Editing a minibinder against Planococcus YckC

The starting design is an 88-residue, four-helix minibinder set against a largely helical surface of YckC, a putative RDD family membrane protein from Planococcus. All structures and binding effects described here come from computation, and none was measured.

Target sequence: MNELTKKRLKAMLIDMAVSSAVSAALEPLVKKKVKTGFVPNVIMPSVVLWGLEAAEIGLAGQTLGQKAMGIKIVTADGGKPTTAQLLKRAMHRDSLSSMSYLKDRKSFEGNGGAVFPHDRYAGTLVKKL

Starting binder: DEEEIEEIVKKALKAVLALAKFIPDVDDDELEQAFTELARGYNTGGRNAQTRLEALAKVFRKKAEGSSEGKEVVEALEAILKIRRDSQ

Backbone model:
């Protein structure tokens, strides 16, 4: 694993822990109102993760995990990603990129770890600060 | 109830602060094991908080014995899991 990929994965671990903690607070409320397992087990955790990512990047330029690891998401021209780009990126990551990783780990790490499949889809890249 | 949610939030904040200090020093084997455990939870159909928190706690429990930050992380994660079990 190259160095930038390690930083990205470590940032993801921190961010997943944050979102999981928030979801832990919210899941009892959702389970009281919704009896099916799909909403509290899949939809709500995804919305929490995606919302926190978009809010943190929109307000601070980085998620907590990205700040801890000294990395940042930028557009291909070096600008600030839009909320739409961040949501596209997150949806691809949590659905399609994980399957791409299982199919071909070697091609997953584009441009020295700066471009994963979800970055390519959204028109973003990750840079080291 | 509101008191339960507030307690989970307090434990979560403590865990997050400790994680930001602890995760940067995780070695390659621990990093790969963490994503392996998270993927196992995903493959069994669960993205919920309990599944993710259990995976993180499992991976870092051994490391916690050698680090005060790691111990704080694991204790906070397991406290959240206990609150949720008792509320079910």
């Amino acid at each position: 694993m190259n160095e930038l990929t390690k930083k990205r994965l470590k940032a993801m671990l921190i961010d997943m822990a944050v979102s999981s903690a928030v979801s832990a607070a919210l899941e009892p409320l959702v389970k009281k109102k919704v009896k099916t397992g799909f909403v509290p087990n899949v939809i709500m955790p995804s919305v929490v993760l995606w919302g926190l990512e978009a809010a943190e990047i929109g307000l601070a330029g980085q998620t907590l995990g990205q700040k801890a690891m000294g990395i940042k998401i930028v557009t291909a021209d070096g600008g600030k990603p839009t909320t739409a780009q961040l949501l596209k990126r997150a949806m691809h990551r949590d659905s399609l990129s994980s399957m791409s990783y299982l199919k071909d780990r070697k091609s997953f790490e584009g441009n020295g770890g700066a471009v994963f499949p979800h970055d390519r889809y959204a028109g973003t890249l990750v840079k080291k600060l | 109830d509101e008191e339960e949610i507030e307690e989970i939030v307090k434990k979560a904040l403590k865990a997050v602060l400790a994680l930001a200090k602890f995760i940067p020093d995780v070695d390659d084997d621990e990093l790969e094991q963490a994503f392996t455990e998270l993927a196992r939870g995903y493959n069994t159909g669960g993205r919920n908080a309990q599944t993710r928190l259990e995976a993180l706690a499992k991976v870092f429990r051994k490391k916690a014995e050698g680090s005060s930050e790691g111990k704080e992380v694991v204790e906070a994660l397991e406290a959240i899991l206990k609150i949720r079990r008792d509320s079910q």

The binder's first two helices cover a nonpolar strip running from target L9 to A21, while the third and fourth approach target S20 and A24. Binder R47 and N48, in the loop before helix 3, hydrogen-bond to target N41. Each mutant is built on and compared with the parent, the best design up to that point.

I23V shortens a binder side chain near the end of helix 1 that rests against target K10, L13 and I14. The mutant ranks level with the parent and is not kept. Valine reaches the same residues, so isoleucine's extra carbon appears dispensable.

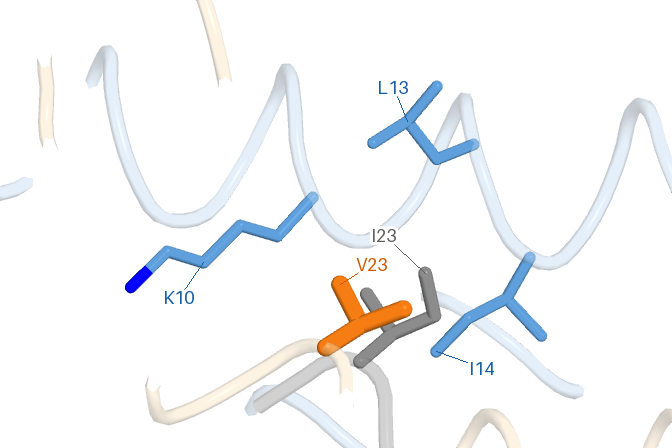
I23V beside target K10, L13 and I14, with the old side chain gray, the new one orange and target residues blue. Throughout, dashed lines are the polar contacts of just the one model drawn; the text counts only contacts that most of the models share.

E32Q removes a charge from helix 2, where the glutamate touches target M1. Predicted stability is essentially unchanged, and the parent stays. Glutamine keeps M1 and adds a hydrogen bond to target R105, perhaps offset by the loss of binder V26's backbone bond to target K10.

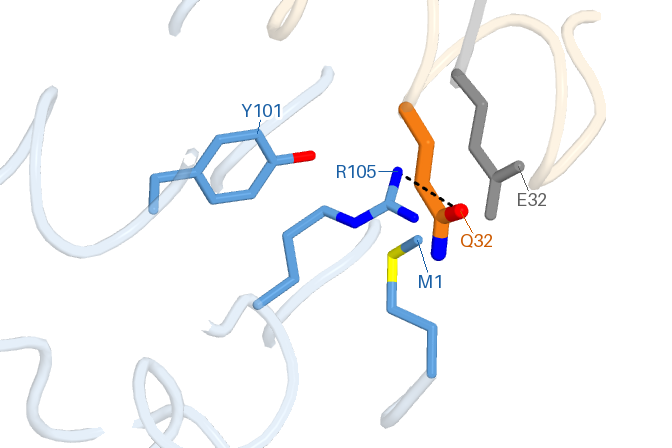
E32Q with target M1, Y101 and R105.

L31F puts a ring in place of a helix 2 leucine nestled among target K6, L9, K10 and L13. This mutant ranks lower. It cannot be placed reliably on the target, so its contacts are unknown, though a rigid ring may fit this site poorly.

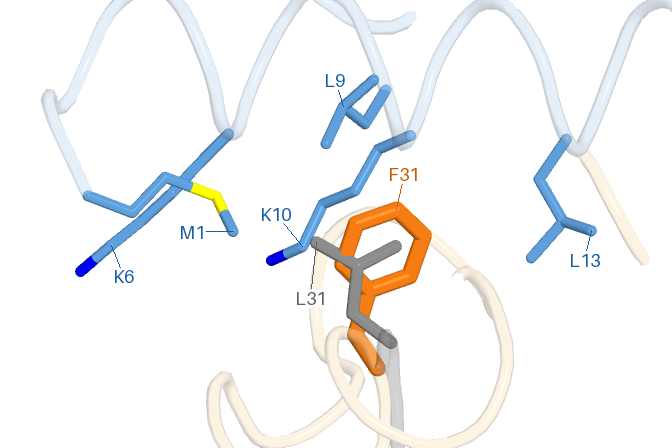
L31F among target M1, K6, L9, K10 and L13.

E32D/R84Y shortens the acid beside target M1 and replaces an arginine in helix 4. That arginine bonds to the backbone of target A24 and pairs with E27, but also lies near the positive K31. The pair is predicted to stabilize the complex and becomes the parent. Binder D32 forms a salt bridge with target R105, while Y84 lies against A24 and E27 and hydrogen-bonds to the backbone of S20 and A24. Better charge matching at either site could explain the gain, and neither edit is tested alone.

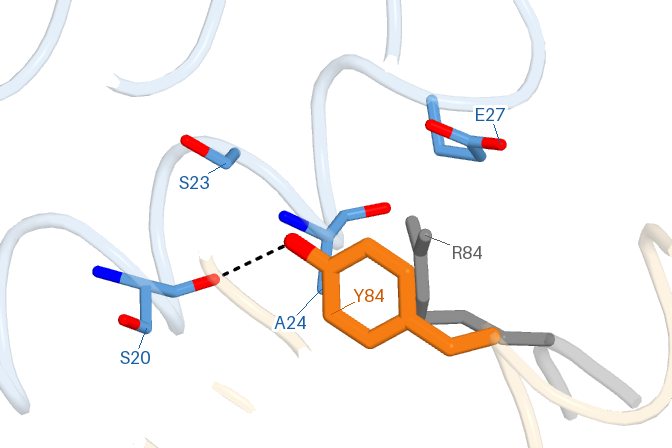
R84Y near target S20, S23, A24 and E27, with the old binder laid onto the new pose.

L31Y/L53Y swaps two leucines for tyrosines, one among target K6, L9, K10 and L13, the other in helix 3 against target S20. The prediction is a less stable complex, so both edits are dropped. Binder Y31 trades target K6 for M1, and Y53 bonds to the backbone of target A17 and A21. The earlier L31F result casts suspicion on the ring at 31, without clearing Y53.

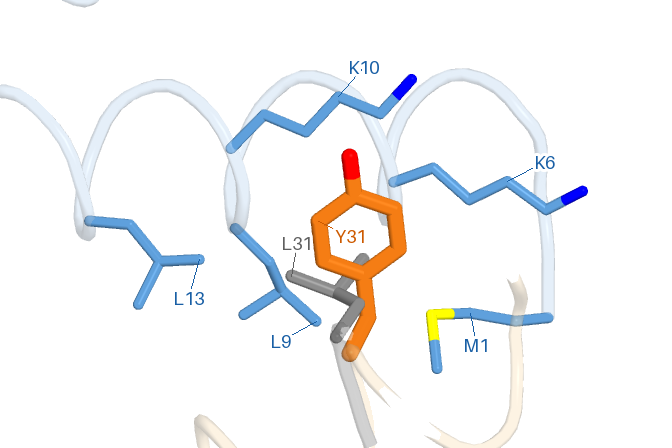
L31Y with target M1, K6, L9, K10 and L13.

D1R reverses the charge of the binder's first residue, which in the parent forms a salt bridge with target K32. It ranks below the parent. Arginine only grazes K32, and binder R47 also loses its salt bridge to target D94. Bringing like charges together is a plausible cause.

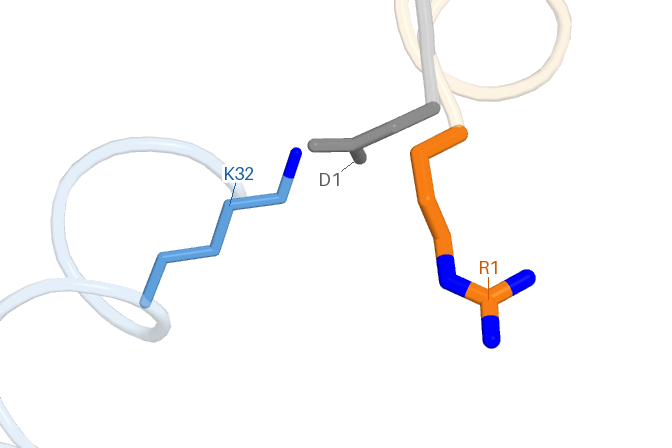
D1R next to target K32.

I80F enlarges a helix 4 residue that hardly reaches target A21 and A24. Here the complex is predicted to be more stable, and the edit is carried forward. The ring settles against A24, probably filling space left open by the small target side chains. The gain comes even though binder D1's salt bridge is absent from this pose.

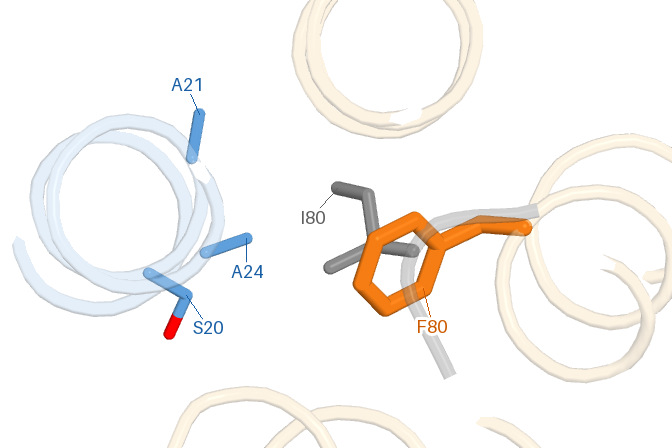
I80F facing target S20, A21 and A24.

P24E/A34M changes the proline ending helix 1, which touches target M69 and bonds through its backbone to K10, along with a helix 2 alanine against target L13. The mutant ranks far lower. Binder E24 keeps the backbone bond but leaves M69, M34 scarcely meets L13, and several helix 1 contacts farther away disappear. Either edit could have disturbed how the binder sits.

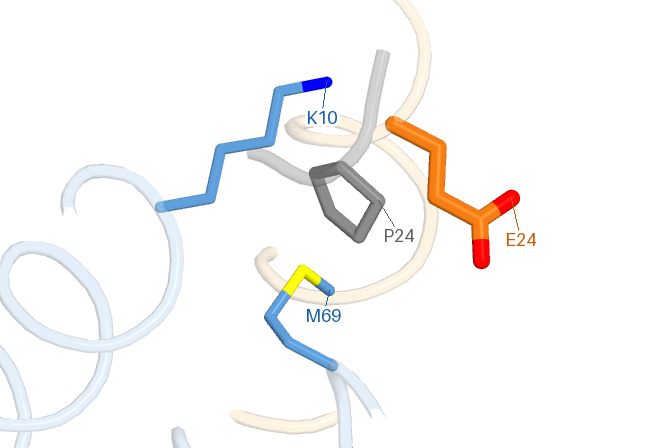
P24E with target K10 and M69.

P24L changes that proline alone, offering another nonpolar side chain to target M69. It is predicted to destabilize the complex severely. Leucine retains both M69 and the backbone bond to target K10, so the local contacts do not explain the drop. Since both replacements fare badly, proline's constrained backbone probably matters for shaping the turn out of helix 1.

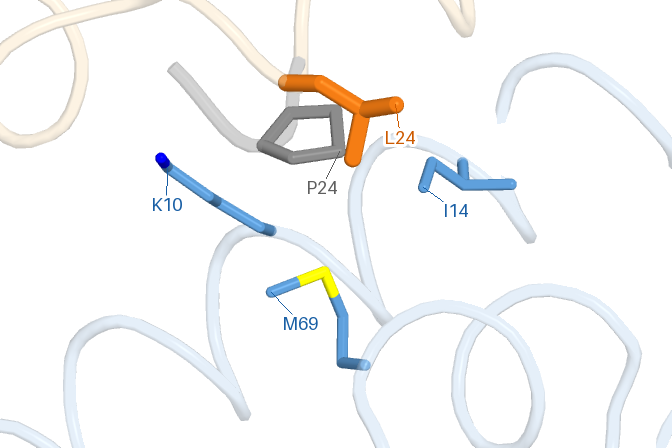
P24L with target K10, I14 and M69.

L53F returns to the helix 3 leucine that touches target S20. The mutant ranks higher and takes over as parent. Phenylalanine spans target A17 and S20, and nearby binder L56 gains contact with target M16. A broad ring likely covers these small residues better than leucine does. Tyrosine reached them too, but its effect was entangled with L31Y.

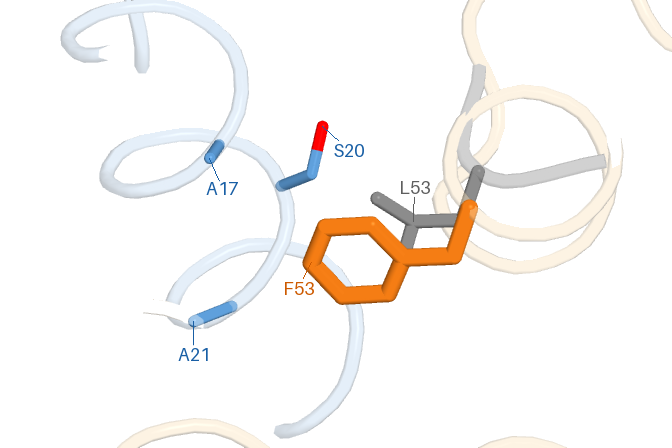
L53F over target A17, S20 and A21.

F35K/A39I alters helix 2, where the phenylalanine contacts target L9, M12, L13 and Y101 and the alanine contacts target S98. The ranking holds steady, and neither edit is adopted. Binder K35 keeps L9 and Y101 but loses M12 and L13, while I39 adds target L102. A loss and a gain may cancel, or both may be minor.

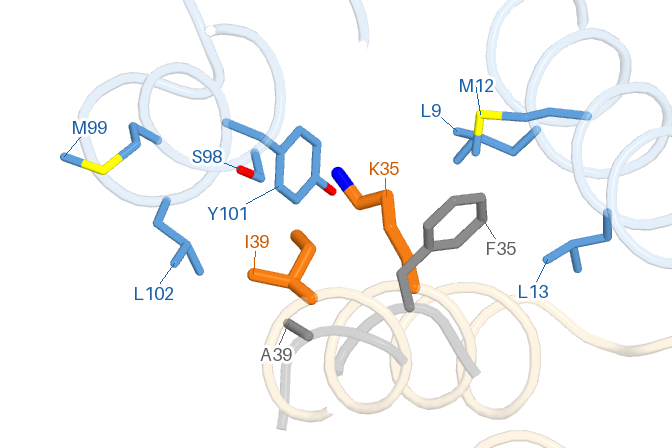
F35K/A39I with target L9, M12, L13, S98, M99, Y101 and L102.

F35M gives the site among target L9, M12, L13 and Y101 a flexible nonpolar chain. No appreciable change in stability is predicted, leaving the parent in place. Methionine holds all but M12, suggesting that this position needs no ring.

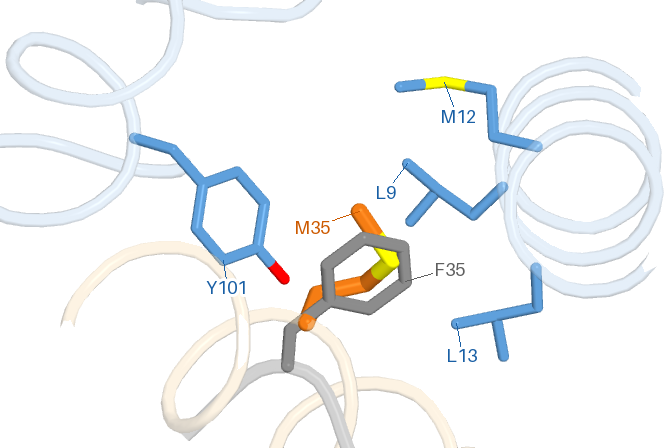
F35M against target L9, M12, L13 and Y101.

K10R concerns the binder's own K10, a helix 1 residue with no lasting hold on the target. It ranks alongside the parent and is set aside. Arginine keeps the charge and likewise finds no partner, which fits the neutral result.

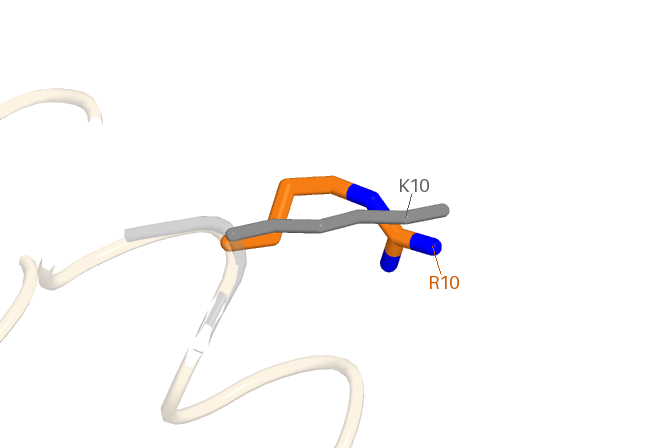
K10R on the binder, with no target residue close enough to draw.

R47H/A55L pairs a loop edit with one at a helix 3 alanine that makes no consistent target contact. The loop arginine touches target P45 and hydrogen-bonds to S46 and the backbones of N41 and D94. Together the edits are predicted to destabilize the complex. Binder H47 keeps the N41 bond and touches target V42 but loses the rest, while L55 stays off the interface. Histidine's shorter reach is the likelier cause, though L55 could affect the binder's fold.

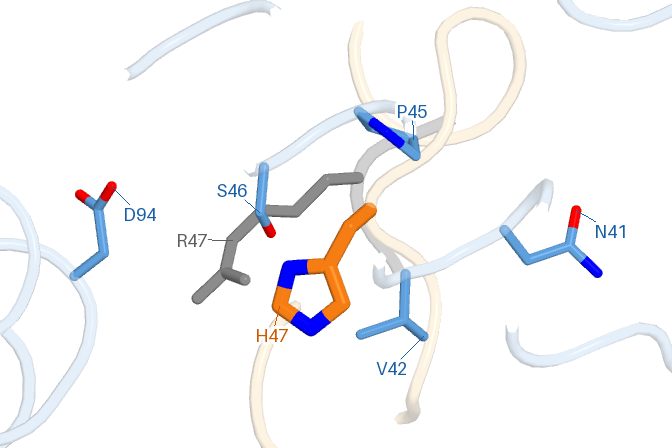
R47H near target N41, V42, P45, S46 and D94.

I23V/N48T again trims the isoleucine against target K10, L13 and I14, and replaces the loop asparagine that hydrogen-bonds to target N41. The mutant ties with the parent, which is retained. Valine keeps its neighbors, and threonine still touches N41 without the hydrogen bond, so that bond seems to contribute little.

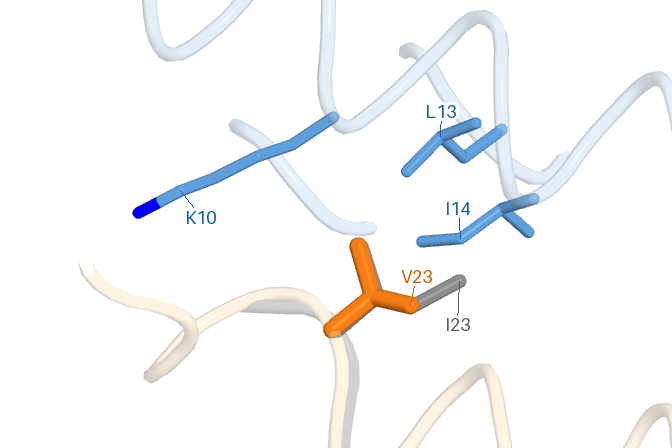
I23V with target K10, L13 and I14.

F35M/N43L combines methionine at the site bounded by target L9, M12, L13 and Y101 with a change to a helix 2 asparagine lacking a regular target partner. Predicted stability barely moves, and the edits are not kept. Binder M35 again gives up M12, while L43 reaches target M99 and L102. As F35M alone was neutral, this added contact apparently brings little.

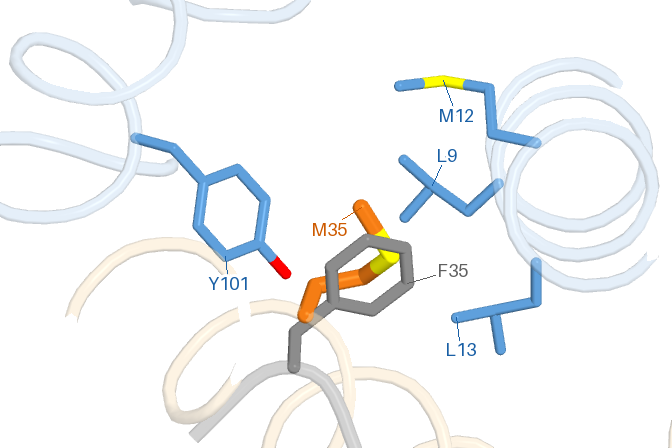
F35M beside target L9, M12, L13 and Y101.

I23R introduces a long, charged side chain where isoleucine meets target K10, L13 and I14. It ranks lower than the parent. Arginine turns toward target M69 and the backbone of A68, and binder V26 loses its bond to target K10. Given that valine is tolerated, the likely cost is leaving the nonpolar patch uncovered.

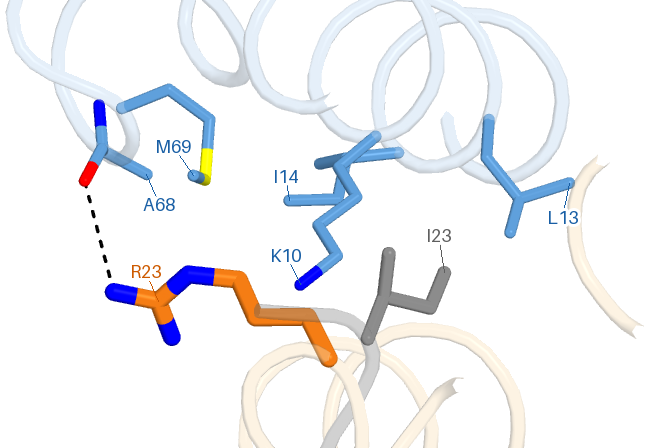
I23R with target K10, L13, I14, A68 and M69.

The best design overall carries E32D/L53F/I80F/R84Y. It ranks far higher than the start, and its interface is predicted with confidence.

Final binder: DEEEIEEIVKKALKAVLALAKFIPDVDDDELDQAFTELARGYNTGGRNAQTRFEALAKVFRKKAEGSSEGKEVVEALEAFLKIYRDSQ

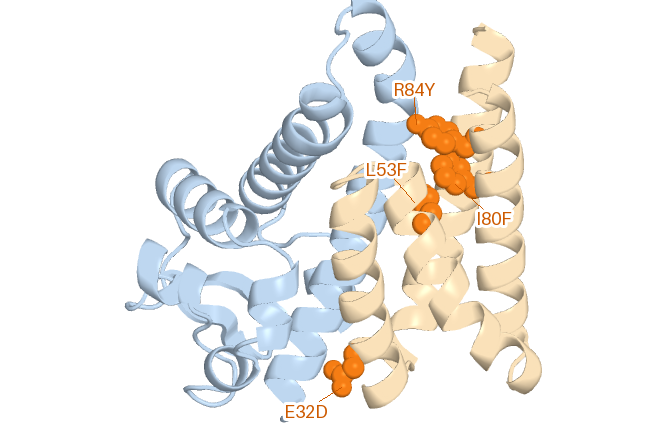
The final complex, with the target pale blue, the binder pale orange and side chains that differ from the start as orange spheres.

For this target, the predictions favor nonpolar cover matched to the available space. Around target L9, K10, L13 and I14, that means isoleucine or valine at binder position 23 and leucine at 31, with phenylalanine or methionine at 35. Over the small target residues A17, S20 and A24, they favor phenylalanine at binder 53 and 80. Proline belongs at 24, probably for its backbone shape.

At the polar edges, they favor binder R47 reaching target S46 and D94, an acid at position 1 near target K32, and D32 facing target R105 together with Y84 beside target A24 and E27. The evidence for R47, D32 and Y84 comes only from paired edits. The changes to avoid are replacing the proline, putting a ring at 31, placing arginine at 1 or 23, and probably shortening R47. Extra nonpolar contact near target M99 and L102 brings no clear predicted benefit.